# Minibinder replacements against a NIPSNAP domain-containing protein

The target was a NIPSNAP domain-containing protein from Comamonadaceae.

Target sequence: MLFEMRTYQLPPSRLKDYLAIYAEKGKSLQCDVLGHLAGCYTTEVGDLNQVIFIWGFSSFEDRMRRRAALADLPAWQAYVAEVAPLFIRQESRLLMPAPFIEA

Starting binder: MIIFRLKKSPRARRAIEEAIRRVESNPRLRRVVEIRRSEDDEIYEVTLILDGPGDEQAEVLYTFARVFKDSNLNVIFIQPL

Co-folded model of the target and the binder:
Amino acid sequence: MLFEMRTYQLPPSRLKDYLAIYAEKGKSLQCDVLGHLAGCYTTEVGDLNQVIFIWGFSSFEDRMRRRAALADLPAWQAYVAEVAPLFIRQESRLLMPAPFIEA
Amino acid sequence: MIIFRLKKSPRARRAIEEAIRRVESNPRLRRVVEIRRSEDDEIYEVTLILDGPGDEQAEVLYTFARVFKDSNLNVIFIQPL
Repeated sequence: MLFEMRTYQLPPSRLKDYLAIYAEKGKSLQCDVLGHLAGCYTTEVGDLNQVIFIWGFSSFEDRMRRRAALADLPAWQAYVAEVAPLFIRQESRLLMPAPFIEA
Repeated sequence: MIIFRLKKSPRARRAIEEAIRRVESNPRLRRVVEIRRSEDDEIYEVTLILDGPGDEQAEVLYTFARVFKDSNLNVIFIQPL
């Protein structure tokens, strides 16, 4: 089991716009293709104006296949063209469950 | 496209070179990636331009990830939307 934490930094004035666009145009498409949205959060205290997604995948190969499939969809490409200019920066972390969590 | 950013150090440079060597010495992996390097005063940057079978793309990513992990190197990892 592999998890990916994606962190997007937005300008303070654009966070709500991004969330609305994702909810309307991105969420269903991304969830259908990537399969397992484990969580999505905004920062309440700390580095503000971030949106954090946690995605679950069965393997590195599963992640690459699903993200490649998503990237090939015209609807996703259109969504990305709309939202990518909003991001100040983005980062990913690929995570494995800690040994004591795996059963 | 995948981007790694690493704080400059001899250990980071050696790990980048080792990961590239592993990929370039394997014809199946070399054919699915174009590897670009750049740097500024403090950071090495490695960019992987991936095109080809998904399994081989994943193996390229895994090769870099394993070398960096085995070298105990912190990386900033970016894969744009």

All structures and binding effects described here were predicted by computation rather than measured.

## Step 1: F77M and Q79E

Binder Phe77, on strand 4, shared a backbone hydrogen bond with target Ser92 and lay against Ser92 and Leu94. In the following loop, Gln79 hydrogen-bonded to target Arg6 and Arg63. Relative to the starting baseline, the two replacements were predicted to favor complex formation, and both were kept.

Met77 preserved the strand contacts, while Glu79 formed salt bridges with both arginines. That charge pairing probably outweighed repulsion from nearby target Glu4, although Met77 may also have contributed.

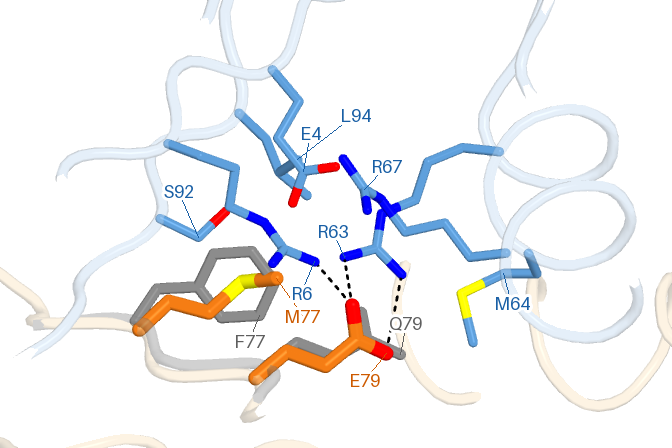
F77M and Q79E near target Arg6, Arg63, Ser92 and Leu94, with old side chains gray, new ones orange and target residues blue. Dashes in these pictures mark polar contacts in a single prediction; a bond that most other predictions lack is treated as absent in the text.

## Step 2: A58I and L81I

Binder Ala58, on helix 3, touched target Phe60, Glu61 and Met64. The terminal Leu81 rested on target Tyr8, Val80 and Phe87, with a backbone hydrogen bond to Gln90. Predicted affinity fell sharply, and the baseline stood.

The variant could not be placed reliably. A β-branched isoleucine at 58 may have crowded the target helix, but neither replacement was tested alone.

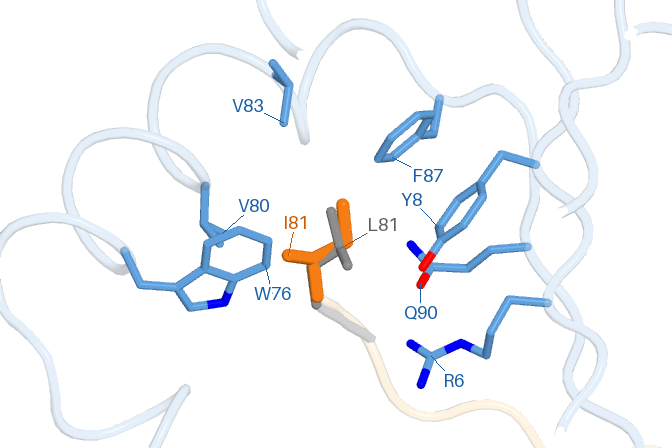
L81I near target Tyr8, Val80, Phe87 and Gln90.

## Step 3: L61V and Y62I

On binder helix 3, Leu61 and Tyr62 both contacted target Phe60, and the leucine also reached target Leu94. Computed binding strength was far lower than for the baseline, so the pair was dropped.

No dependable complex emerged. Two shorter, β-branched side chains may have covered Phe60 poorly or destabilized the binder helix.

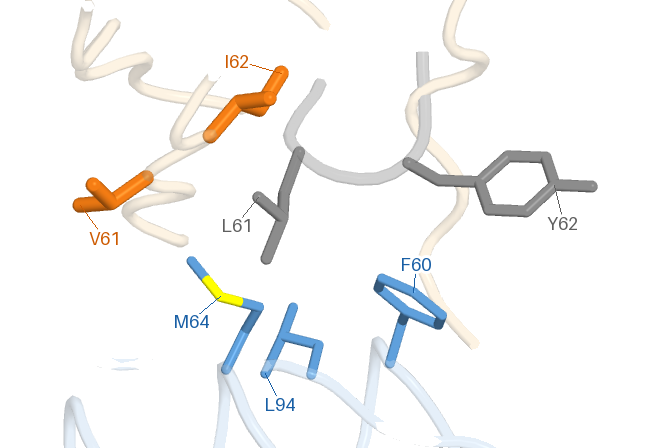
L61V and Y62I laid onto the earlier design's pose, beside target Phe60, Met64 and Leu94.

## Step 4: G54A

Binder Gly54, on helix 3, only grazed target Glu61 and Met64. Set against the baseline, the G54A variant bound much tighter in the model and became the new baseline.

Ala54 settled against target Met64 and Arg65, while binder Ile2 lost its contact with Met64. The added methyl probably filled a small gap, and alanine also suits a helix better than glycine does.

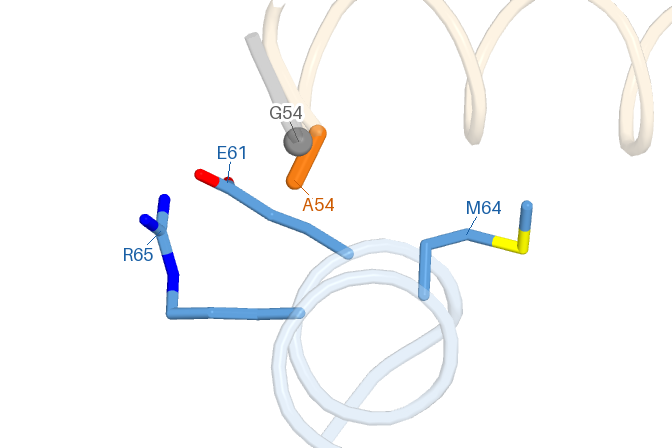
G54A beside target Glu61, Met64 and Arg65.

## Step 5: A54V and L61M

Binder Ala54 touched target Met64 and Arg65, and Leu61 spanned target Phe60 and Leu94. The variant was expected to bind far less tightly than the baseline and was set aside.

Both new residues kept those partners, and Met61 added target Met64. However, binder Gln57 left Met64, Ala58 shifted from target Phe60 to Met64, and Leu81 lost its bond to target Gln90. The altered side chains may have nudged the binder out of position.

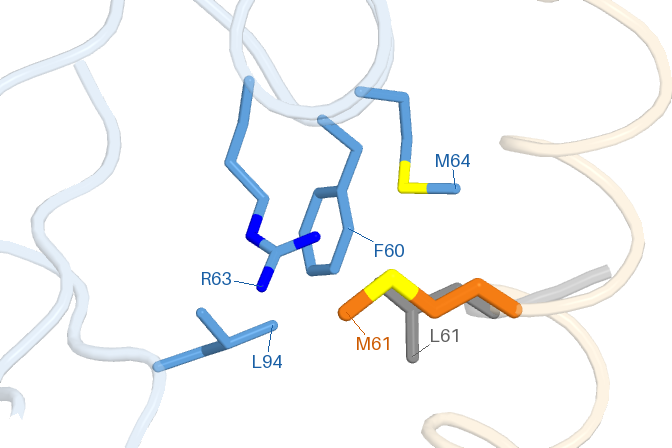
L61M among target Phe60, Arg63, Met64 and Leu94.

## Step 6: I76E and M77F

On binder strand 4, Ile76 lay against target Glu91, and Met77 against target Ser92 and Leu94. The replacements were predicted to strongly disfavor complex formation relative to the baseline, which stayed in place.

The strand contacts survived, but binder Leu61 lost target Leu94. Glu76 might have been repelled by target Glu91, or the rigid Phe77 might have disturbed the neighboring packing.

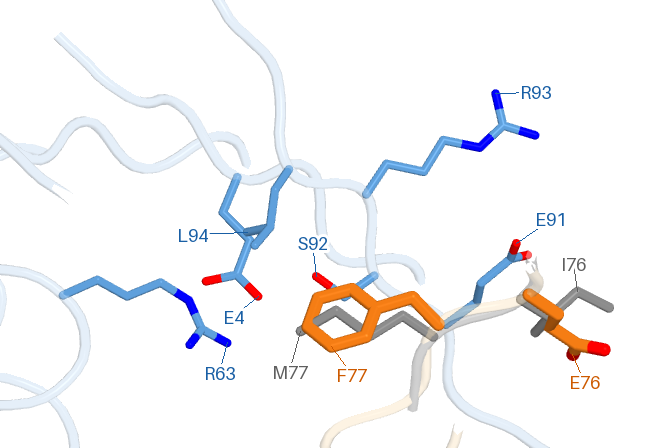
I76E and M77F alongside target Glu91, Ser92, Arg93 and Leu94.

## Step 7: L50Y and A54I

Binder Leu50, on strand 3, scarcely reached target Met64, while Ala54 sat against Met64 and Arg65. Predicted affinity went down, and neither replacement was kept.

Tyr50 now contacted Met64, as did binder Ala58, and Ile54 retained the alanine's partners, but binder Gln57 lost Met64. Extra bulk around this target methionine apparently rearranged the packing without improving it.

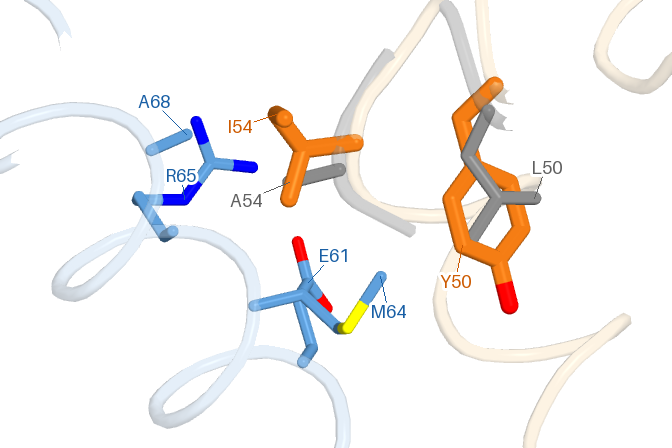
L50Y and A54I near target Glu61, Met64, Arg65 and Ala68.

## Step 8: E79R

Binder Glu79 made salt bridges with target Arg6 and Arg63. Modelled binding strength for E79R was far below that of the baseline, so the glutamate stayed.

Both bridges and the backbone hydrogen bond to Arg6 disappeared, leaving Arg79 close to target Arg6, Arg63 and Arg67. This single replacement suggested that the site behaved as a positive patch despite target Glu4.

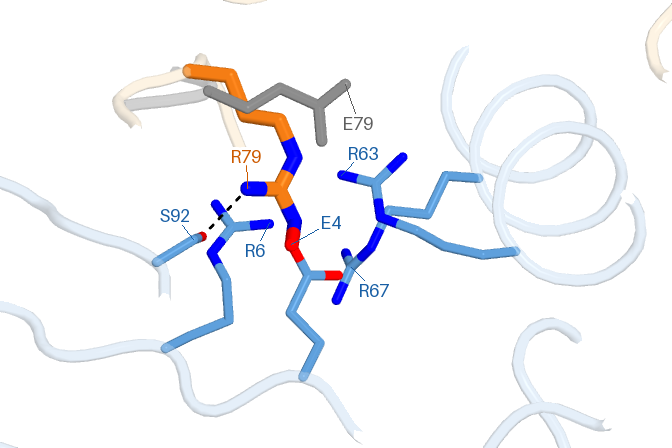
E79R among target Glu4, Arg6, Arg63 and Arg67.

## Step 9: L61V and P80N

Binder Leu61 contacted target Phe60 and Leu94, while Pro80, in the terminal loop, only brushed target Arg6 and Gln90. Versus the baseline, the variant bound much more weakly in the prediction and was discarded.

Asn80 gained a backbone hydrogen bond to Arg6, but Val61 no longer reached Leu94. Binder Ala54 also lost target Met64, and the bond to Gln90 passed from binder Leu81 to Glu79. Valine may have been too short, consistent with step 3, though it was never tested alone.

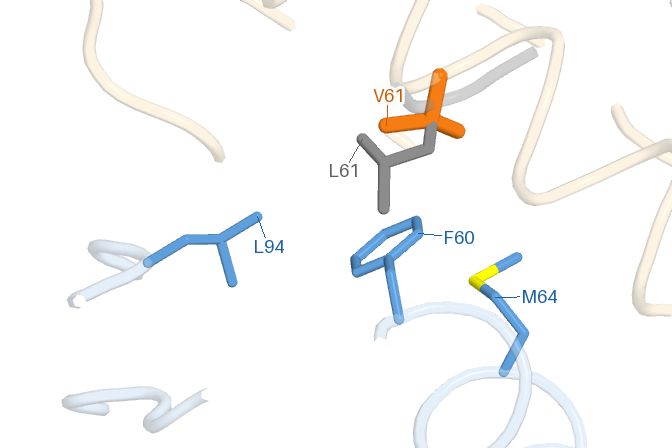
L61V beside target Phe60, Met64 and Leu94.

## Step 10: E79G and L81F

Binder Glu79 paired with target Arg6 and Arg63, and Leu81 nestled against target Tyr8, Val80 and Phe87. The variant was expected to hold the target far less tightly than the baseline and was not adopted.

Phe81 extended its contacts to target Ala84 and made a backbone hydrogen bond to Trp76. Gly79 bonded to target Gln90 through the backbone but could form no salt bridges. The wider hydrophobic contact seemingly could not make up for the missing charge.

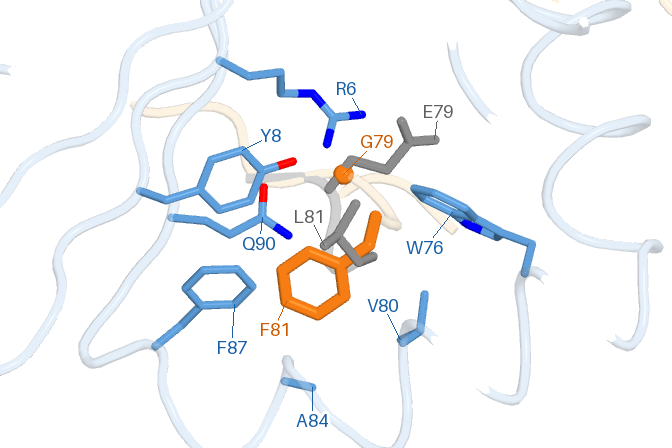
E79G and L81F near target Arg6, Tyr8, Trp76, Val80 and Phe87.

## Step 11: Q57M and A58G

On binder helix 3, Gln57 touched target Met64, and Ala58 touched target Phe60 and Glu61. Relative to the baseline, the pair was predicted to favor complex formation, and both replacements were carried forward.

Met57 remained on Met64, Gly58 made only glancing contact, and binder Asp55 no longer held its charge close to target Glu61. Methionine may have offered a better hydrophobic match, or glycine may have let the helices settle together.

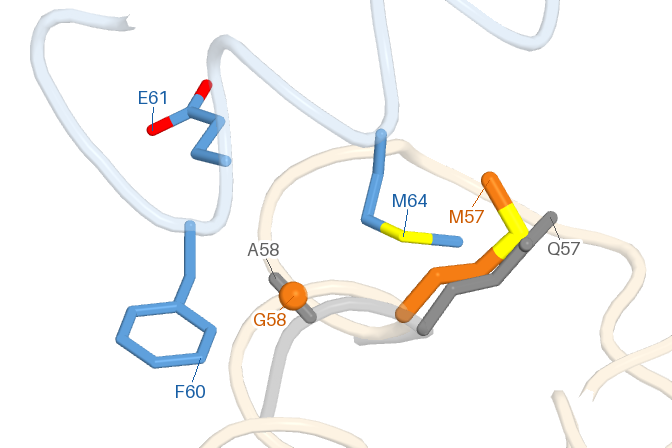
Q57M and A58G beside target Phe60, Glu61 and Met64.

## Step 12: G58Y and M77L

Binder Gly58 skimmed target Phe60, Glu61 and Met64, while Met77 lay on target Ser92 and Leu94. Computed affinity dropped steeply, leaving the baseline unchanged.

The prediction gave no trustworthy placement. Tyrosine may have been too large at 58, as suspected for isoleucine, but an effect of Leu77 could not be excluded.

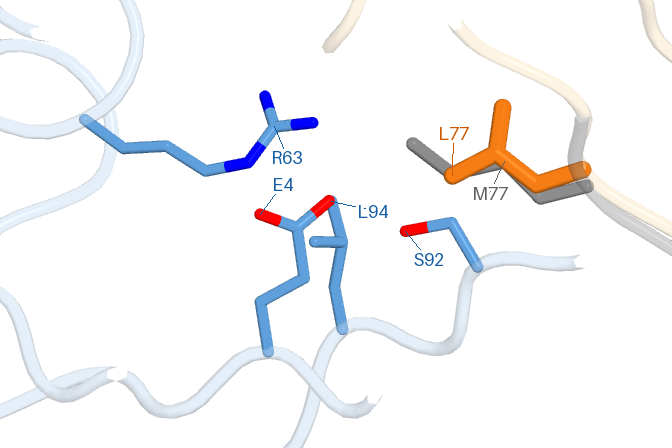
M77L near target Glu4, Arg63, Ser92 and Leu94.

## Step 13: A65K and L81F

Binder Ala65, on helix 3, touched target Phe60, and Leu81 met target Tyr8, Val80 and Phe87. Predicted binding strength was much lower than for the baseline, and both replacements were dropped.

The complex was too uncertain to show contacts. A long, charged lysine beside the Phe60 ring was a plausible cause, though Phe81 may have shared responsibility.

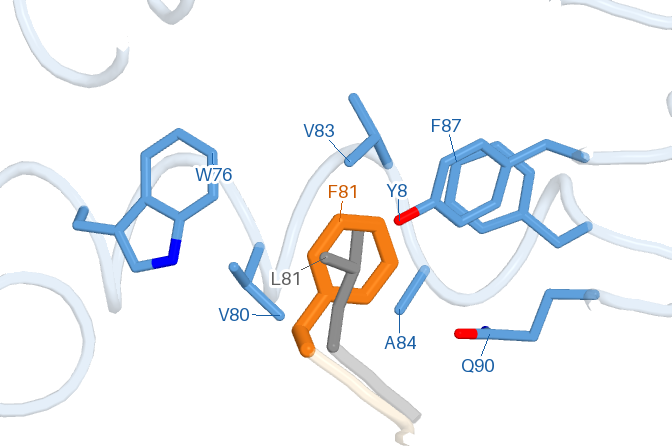
L81F near target Tyr8, Val80, Ala84 and Phe87.

## Step 14: Y62E and L81Q

Binder Tyr62 leaned on target Phe60, and Leu81 occupied the target's hydrophobic patch around Val80. In the model, variant and baseline bound about equally, and the baseline was retained.

Glu62 still touched Phe60, whereas Gln81 kept only Val80, losing target Tyr8, Phe87 and the bond to Gln90. The contacts did not explain why these losses cost so little.

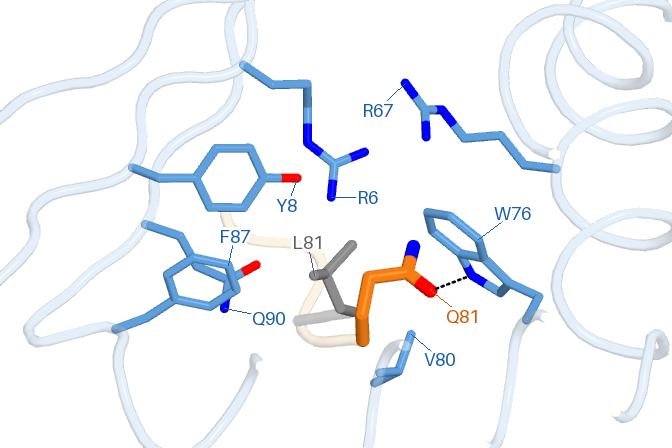
L81Q near target Tyr8, Val80, Phe87 and Gln90.

## Step 15: A54T and L81F

Binder Ala54 contacted target Met64 and Arg65, and Leu81 contacted target Tyr8, Val80 and Phe87. The variant was expected to bind less tightly than the baseline and was not kept.

Thr54 added a hydrogen bond to target Glu61, which binder Asp55 stopped touching. Phe81 lost Tyr8 and Phe87. Poorer packing at either site may have outweighed the new bond.

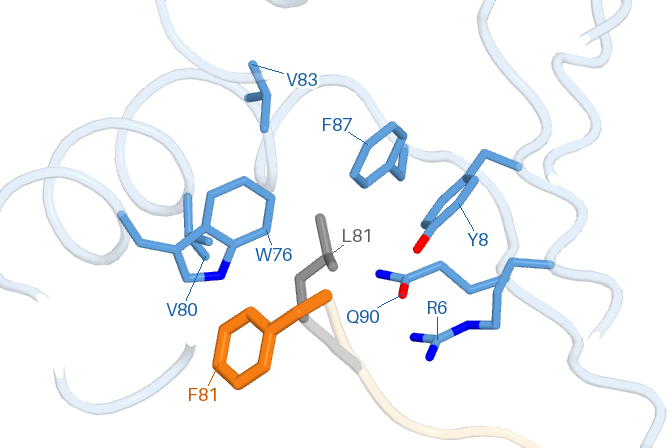
L81F beside target Tyr8, Trp76, Val80 and Phe87.

## Step 16: A54L and E79M

Binder Ala54 sat on target Met64 and Arg65, while Glu79 bridged target Arg6 and Arg63. These replacements were predicted to strongly disfavor complex formation, and the baseline held.

No reliable arrangement was found. Methionine could not supply salt bridges, and leucine may have overfilled the space at 54.

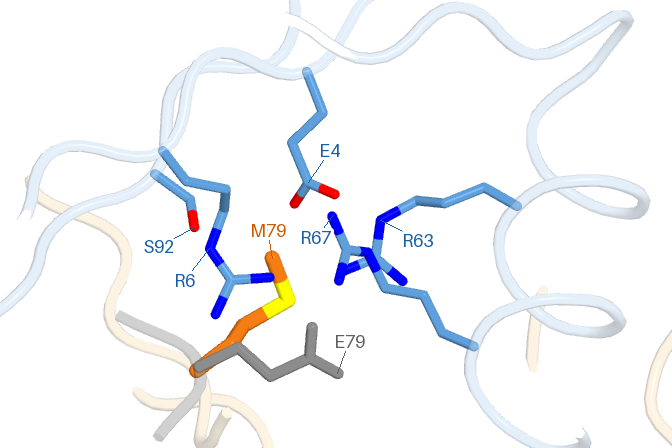
E79M among target Glu4, Arg6, Arg63 and Arg67.

## The design with G54A, Q57M, A58G, F77M and Q79E

The best design overall came from step 11. Its interface was modelled with confidence, and its predicted binding was far better than that of the starting binder.

Final binder: MIIFRLKKSPRARRAIEEAIRRVESNPRLRRVVEIRRSEDDEIYEVTLILDGPADEMGEVLYTFARVFKDSNLNVIMIEPL

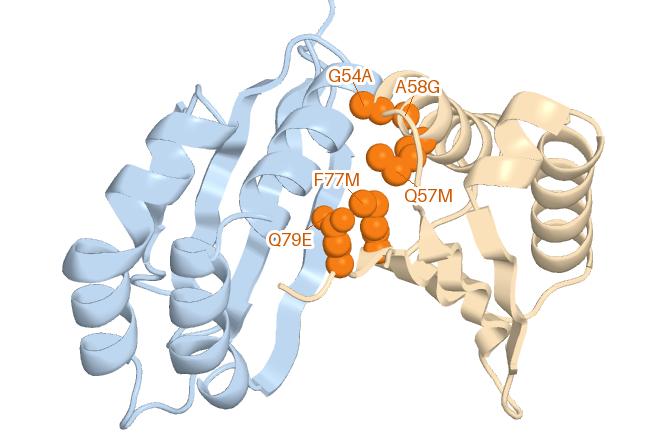
The whole final complex, with the target pale blue, the binder pale orange and side chains that differ from the start as orange spheres.

## What the predictions favored

The clearest preferences, each backed by a single replacement, were alanine at binder position 54 against target Met64 and Arg65, and glutamate at 79 between target Arg6 and Arg63. Elsewhere on helix 3, the predictions favored Met57 together with Gly58 near target Met64, Leu61 spanning target Phe60 and Leu94, and Ala65 on Phe60. On strand 4, they favored Ile76 against target Glu91 and Met77 over target Ser92 and Leu94, with its backbone paired to Ser92. Binder positions 62 and 81 tolerated a pair of polar replacements.

The predictions argued most directly against a positive charge at binder position 79. Evidence from paired replacements, and therefore less certain, also weighed against an uncharged residue at 79, anything larger than alanine at 54 or 58, valine or methionine at 61, lysine at 65, glutamate at 76 and phenylalanine at 81.